# Side-chain replacements in a minibinder for a DUF2690 protein

An aspartate sits on a strand of the target, a DUF2690 domain-containing protein from Actinomycetes, at the site facing a 68-residue minibinder. All structures and outcomes here are computed predictions, untested by experiment.

Target: MVSLRRTAFRLFLITTTVLGSAAFTAGPANAGGCYGSSCNGRNPQGLCSADARTAKSVTTPYGVLVELRYSPSCRAAWGRILNAYTNDVVVVDSTDGRSYTATVRFGKDAFTLMVNDIDPLQAHACGGATSPDFRCTDWY

Starting binder: MSLTEVFTPEEIKAIARILFNYSDKQQKFAIEFLKEQKKKKGRPLSEKEIQELKKEMDKEMKKRGLNQ

This is the structural model for those sequences.
């Protein structure tokens, strides 16, 4: 019966004193990322993109693909635009009134920052150029 | 109301160019400011008007401590 004096027990306390407060080691919404409102205005790449899927999409008349991306683990959404042209825009809107935009500067793609998409909040993505080459997805 | 419910695609393109260099808090302020300006005018804002309103928005954000 060797307890090993649990140097691990002191390491456990040290881990706790690495400000084991929720603000330092494991905040409520950041156990591997953000969640809901803590995702607002954050970059989805590397944070929520691993389990992301396209929840809604639409293609503009000139063939620009507009997507509402959604991460189930983050409960957050963002806009992505593909096969687009320089200076095309993508927008994510939330029913809480929050919006983010991105503009295609290089290449053919852009994506926005995230919005909270926990029910009853909904989001949609819009994008393209000026009229008539601008479309919105359904709300998700 | 969301951005796309209030603004035309033409306005959104011009607004996005302004928002590119703003922080998240500045973008939120700017969007609400532009919504109010459009409401006051009762018509779509031109690209030129949006660029001029940027100057006023920058002043107001500085007053509120929202400047970069």
């Amino acid at each position: 019966m060797v307890s090993l004096r649990r140097t691990a027990f002191r390491l456990f306390l040290i881990t706790t004193t690495v400000l084991g407060s929720a603000a330092f080691t494991a905040g409520p919404a950041n156990a591997g990322g953000c969640y809901g409102s803590s995702c607002n205005g954050r970059n989805p790449q590397g944070l929520c993109s691993a389990d992301a899927r396209t929840a809604k999409s639409v293609t503009t008349p000139y063939g620009v693909l507009v997507e509402l991306r959604y991460s189930p683990s983050c409960r957050a959404a963002w806009g992505r635009i593909l096969n687009a042209y320089t200076n095309d825009v993508v927008v994510v809107d939330s029913t809480d009134g929050r919006s983010y935009t991105a503009t295609v500067r290089f290449g053919k793609d852009a994506f926005t920052l995230m919005v909270n998409d926990i029910d009853p909040l909904q989001a949609h993505a819009c994008g393209g150029a000026t009229s008539p080459d601008f479309r919105c997805t359904d709300w998700y | 109301m969301s951005l796309t419910e209030v603004f035309t695609p033409e306005e959104i393109k011009a607004i996005a160019r302004i928002l590119f260099n703003y922080s998240d808090k500045q973008q939120k302020f700017a969007i609400e400011f532009l919504k109010e300006q459009k409401k006051k005018k009762g018509r779509p804002l031109s690209e030129k008007e949006i660029q001029e309103l940027k100057k006023e928005m920058d002043k107001e954000m500085k007053k509120r401590g929202l400047n970069q």

Each variant carries replacements in the binder and is compared with the baseline, the best design so far.

## T4F, E10N, L19T

Problem: What do T4F, in the N-terminal loop, and E10N and L19T, in helix 1, do together?

Solution: The variant is predicted to bind far more weakly, with no reliable placement. Baseline T4 hydrogen-bonds to target D93 and H124, which phenylalanine's ring cannot do, but any of the three could be responsible.

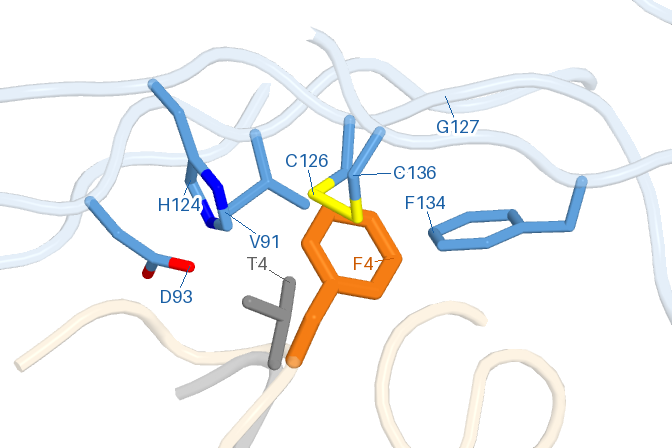
T4F overlaid on the earlier pose near target D93 and H124, with the old side chain gray, the new orange and target residues blue. Only one of the repeated predictions is pictured each time, with dashes for its possible hydrogen bonds; the text follows the consensus of the predictions, so the two can differ.

## S2K, T4Y, E10K

Problem: How does the binder respond to S2K, T4Y and E10K?

Solution: Predicted binding is much weaker, and the pose becomes uncertain. Tyrosine may be too large for T4's place against target V91, D93 and C126, though the two new positive charges could also matter.

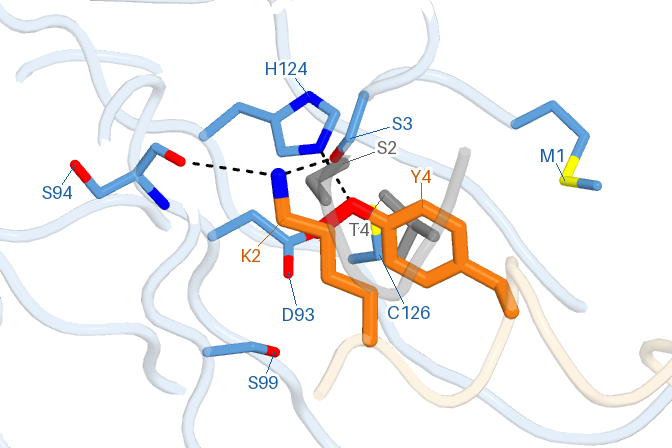
T4Y and S2K with target D93, H124 and C126.

## F20Q

Problem: What follows from F20Q in helix 1?

Solution: This variant is predicted to bind more tightly and becomes the baseline. F20 only rests against target R105, whereas glutamine adds a hydrogen bond, probably suiting that charged neighbor better.

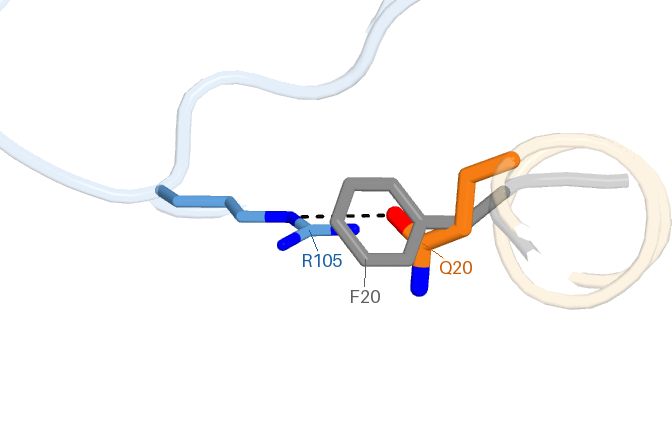
F20Q beside target R105.

## L3H, E10T, A16M

Problem: How do L3H, E10T and A16M fare?

Solution: Expected binding is far weaker, with no dependable pose. In the baseline, L3 lies against target S99, E10 hydrogen-bonds to the target's S131 backbone, and A16 meets target T101. The three effects cannot be separated.

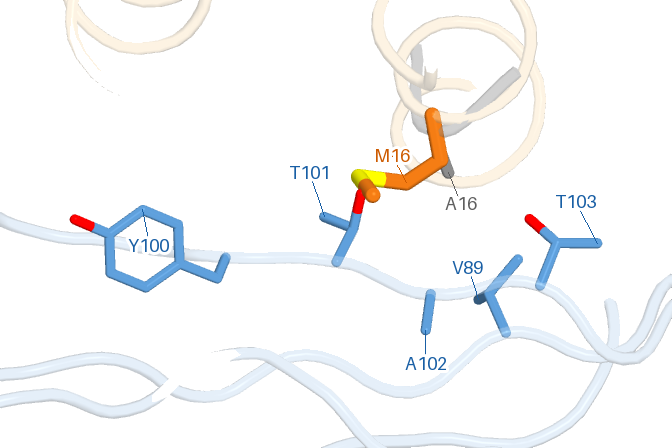
A16M overlaid on the earlier pose near target V89, T101 and T103.

## K13I

Problem: What does K13I in helix 1 change?

Solution: Tighter binding is predicted, so I13 is kept. Lysine touches target N87 and V89; isoleucine keeps V89 and reaches A129 and T130 instead. A branched hydrocarbon plausibly suits this methyl-rich patch better than a charge.

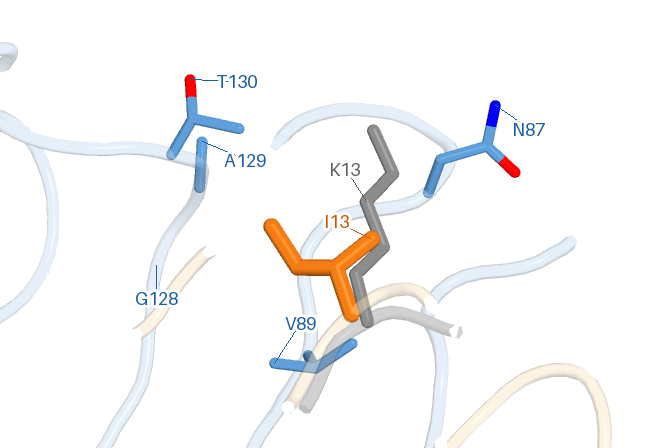
K13I with target N87, V89, A129 and T130.

## I12M, A16R, I31Q

Problem: What happens with I12M and A16R in helix 1, plus I31Q in helix 2?

Solution: The combination is predicted to bind much more weakly and finds no settled position. Baseline I12 contacts target F134, I31 grazes S99, and A16 skims V89, T101 and T103. Crowding by arginine is one possible cause.

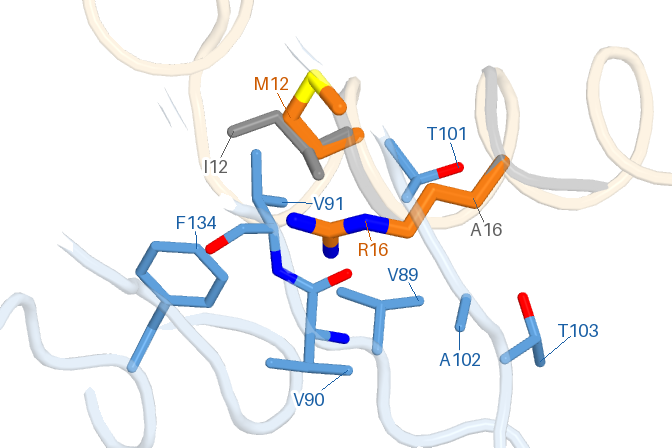
I12M and A16R overlaid on the earlier pose near target V89, T101 and F134.

## S2F, N21E, D24G

Problem: What is the joint effect of S2F, N21E and D24G?

Solution: The variant is predicted to bind far more tightly, and all three carry forward. F2 trades serine's hydrogen bond to target D93 for packing against D93, G97 and W139. E21, in the loop after helix 1, forms a salt bridge with target R105, where asparagine had no steady partner. G24, like the aspartate, only brushes the target, while binder Q27 gains contacts with target Y100 and T101. No single replacement can take the credit.

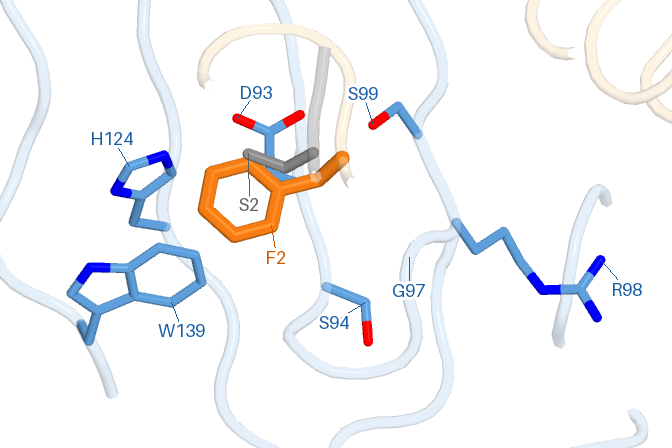
S2F with target D93, G97 and W139.

## T4N

Problem: What does T4N do alone?

Solution: Predicted binding weakens sharply, and no trustworthy pose remains. Threonine hydrogen-bonds to target D93 while packing against V91 and C126. Since asparagine is also polar, threonine's compact, branched shape probably matters, which fits the phenylalanine and tyrosine variants too.

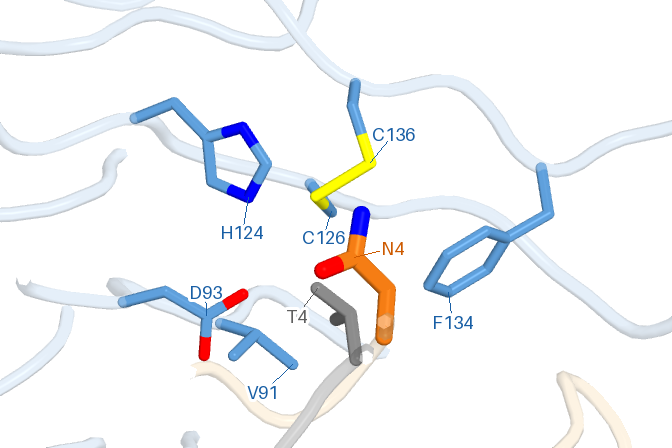
T4N overlaid on the earlier pose near target V91, D93 and C126.

## K28D, P44E, L45F

Problem: How does K28D in helix 2 fare with the loop replacements P44E and L45F?

Solution: Together they are predicted to bind more tightly and form the new baseline. K28 sits near the like charge of target R98; aspartate makes a salt bridge there and hydrogen-bonds to target Y100. Positions 44 and 45 have no steady target contact before or after, so the charge reversal is the likeliest cause, though it is not isolated.

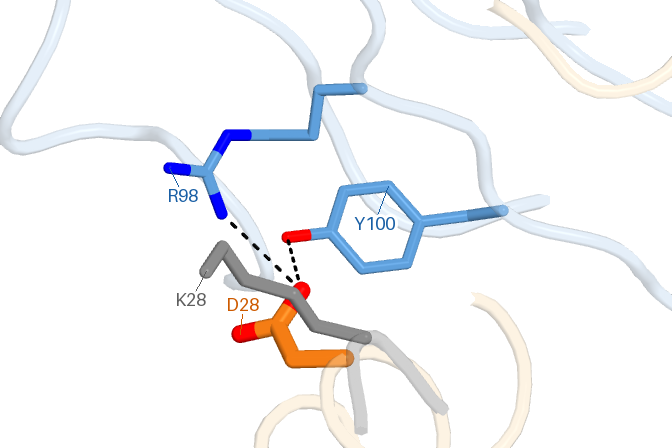
K28D with target R98 and Y100.

## E10Q

Problem: What follows when E10Q removes a charge from helix 1?

Solution: Predicted binding is about the same, and the baseline keeps E10. Glutamate lies against target S131 and glutamine just grazes it, suggesting that this charge contributes little.

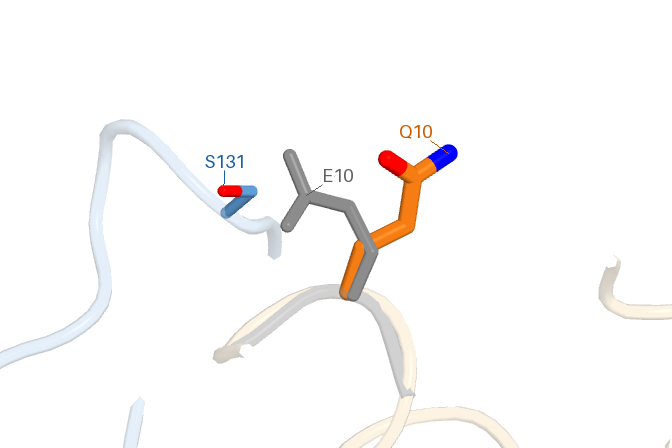
E10Q beside target S131.

## F2S, I13K, G24D

Problem: What if F2S, I13K and G24D restore three starting residues?

Solution: The result is predicted to bind far more weakly and is set aside. S2 keeps target D93 but loses T95, G97 and W139. K13 exchanges target T130 and F134 for N87, and D24 presses against target G41. Lost hydrophobic packing is a plausible reason, although each replacement's share is unknown.

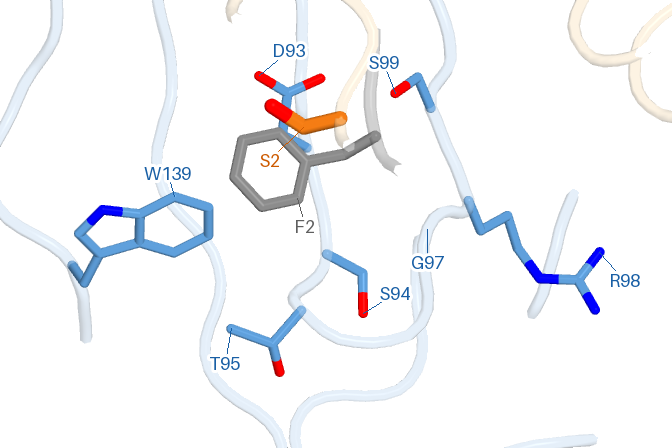
F2S with target D93, T95, G97 and W139.

## L3K, I12T, I31V

Problem: How do L3K, I12T and I31V affect the design?

Solution: Much weaker binding is expected, and the placement is unreliable. Baseline L3 packs against target V91 and S99, I12 against F134, and I31 against S99. Making these side chains charged or shorter may cost hydrophobic contact.

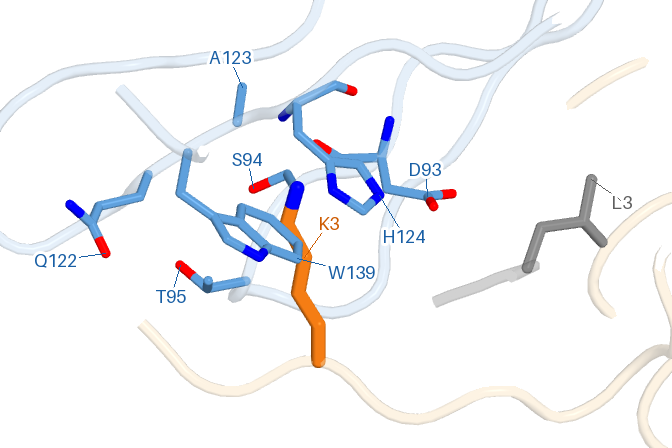
L3K overlaid on the earlier pose near target D93, H124 and W139.

## A16T

Problem: What does A16T do in helix 1?

Solution: It is predicted to bind far more weakly. Alanine fits against target V89 and T101, its backbone hydrogen-bonding to T103. Threonine adds packing on target A102 and T103 but loses that bond, and binder I13 leaves target F134. The extra bulk may displace the helix.

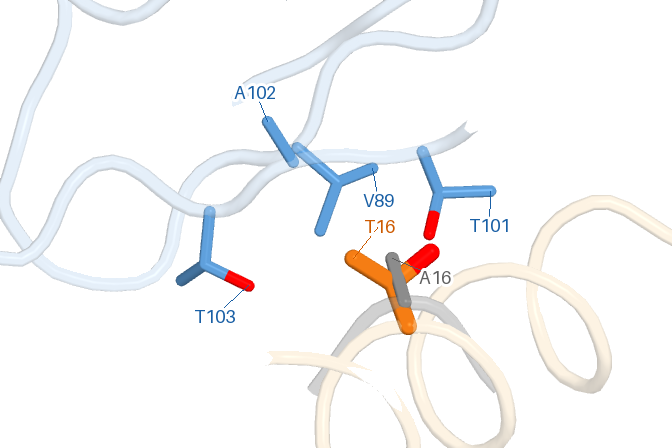
A16T with target V89, T101, A102 and T103.

## Q27I

Problem: What comes of Q27I in helix 2?

Solution: Predicted binding is weaker, so Q27 stays. Both side chains lie against target Y100, but only glutamine can hydrogen-bond to the target's T101 backbone, which probably explains the difference.

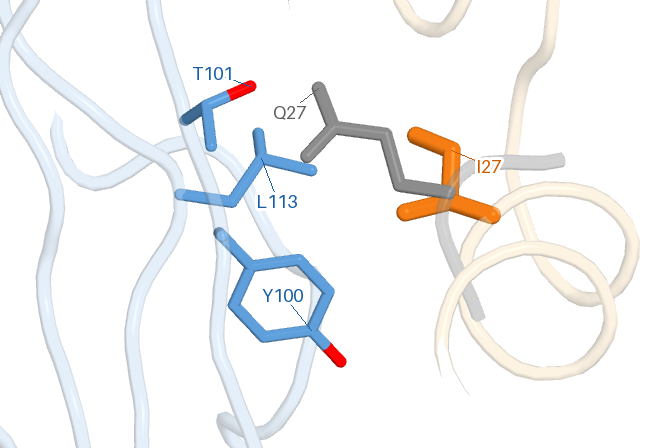
Q27I with target Y100 and T101.

## L19K

Problem: How does L19K in helix 1 fare?

Solution: This variant is predicted to bind more weakly and is dropped. Leucine hardly reaches target T101, while lysine packs against it and forms a hydrogen bond. Those local gains do not explain the result, though binder F2 and T4 lose contacts elsewhere.

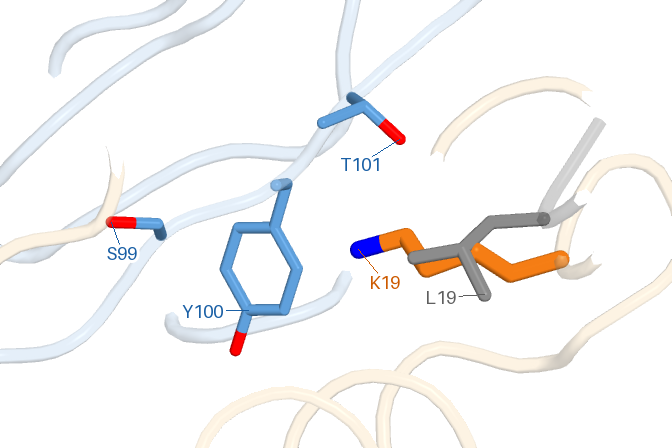
L19K near target Y100 and T101.

## A16Q

Problem: What is the effect of A16Q?

Solution: A large loss of binding strength is predicted, and A16 stays. Like threonine, glutamine spreads onto target A102 and T103 and loses the backbone hydrogen bond, while binder I12 and I13 part from target F134. With the methionine and arginine variants, this suggests little room beyond a methyl group.

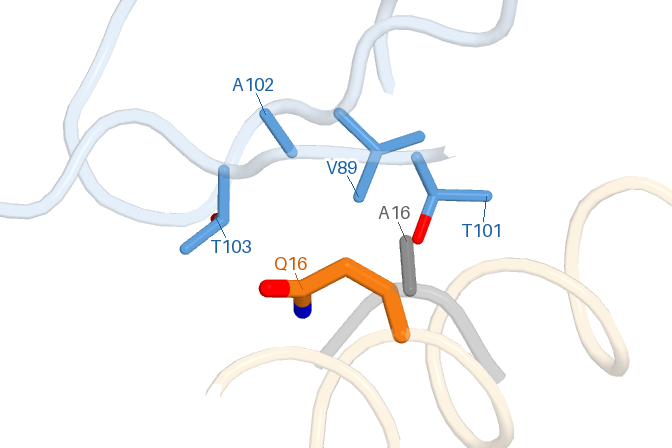
A16Q with target V89, T101, A102 and T103.

## The final design

The best design carries S2F, K13I, F20Q, N21E, D24G, K28D, P44E and L45F. It is predicted to bind far more tightly than the start, with a confidently modelled interface.

Final binder: MFLTEVFTPEEIIAIARILQEYSGKQQDFAIEFLKEQKKKKGREFSEKEIQELKKEMDKEMKKRGLNQ

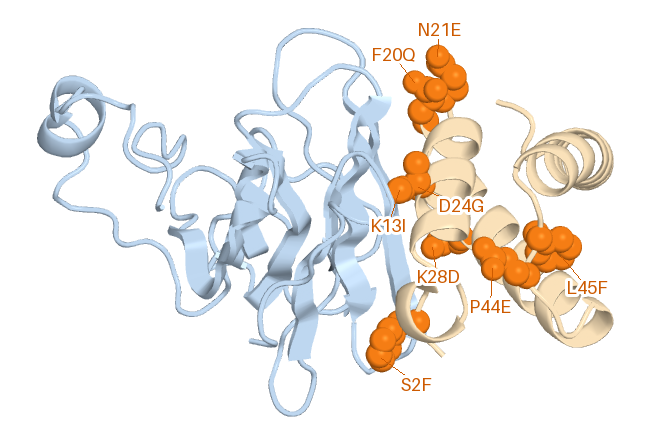
The final complex, target pale blue and binder pale orange, with side chains that differ from the start as orange spheres.

## What the target wants

In the binder's N-terminal loop, the predictions favor threonine at position 4, hydrogen-bonding to target D93 and H124. Designs with an aromatic F2 by target W139 and a hydrophobic L3 by target V91 also do well, though neither is tested alone.

Along helix 1, they favor hydrophobic I12 and I13 over target F134 and V89, a small A16, and polar Q20, which ends up against target T103. Beyond it, they favor Q27 bonding to the target's T101 backbone and, on evidence from combined replacements, acidic E21 and D28 facing target R105 and R98.

The predictions argue against replacing T4, enlarging A16, removing Q27's amide, or placing lysine at 13 or 19. Extra contacts are no guarantee of tighter predicted binding when others are lost in exchange.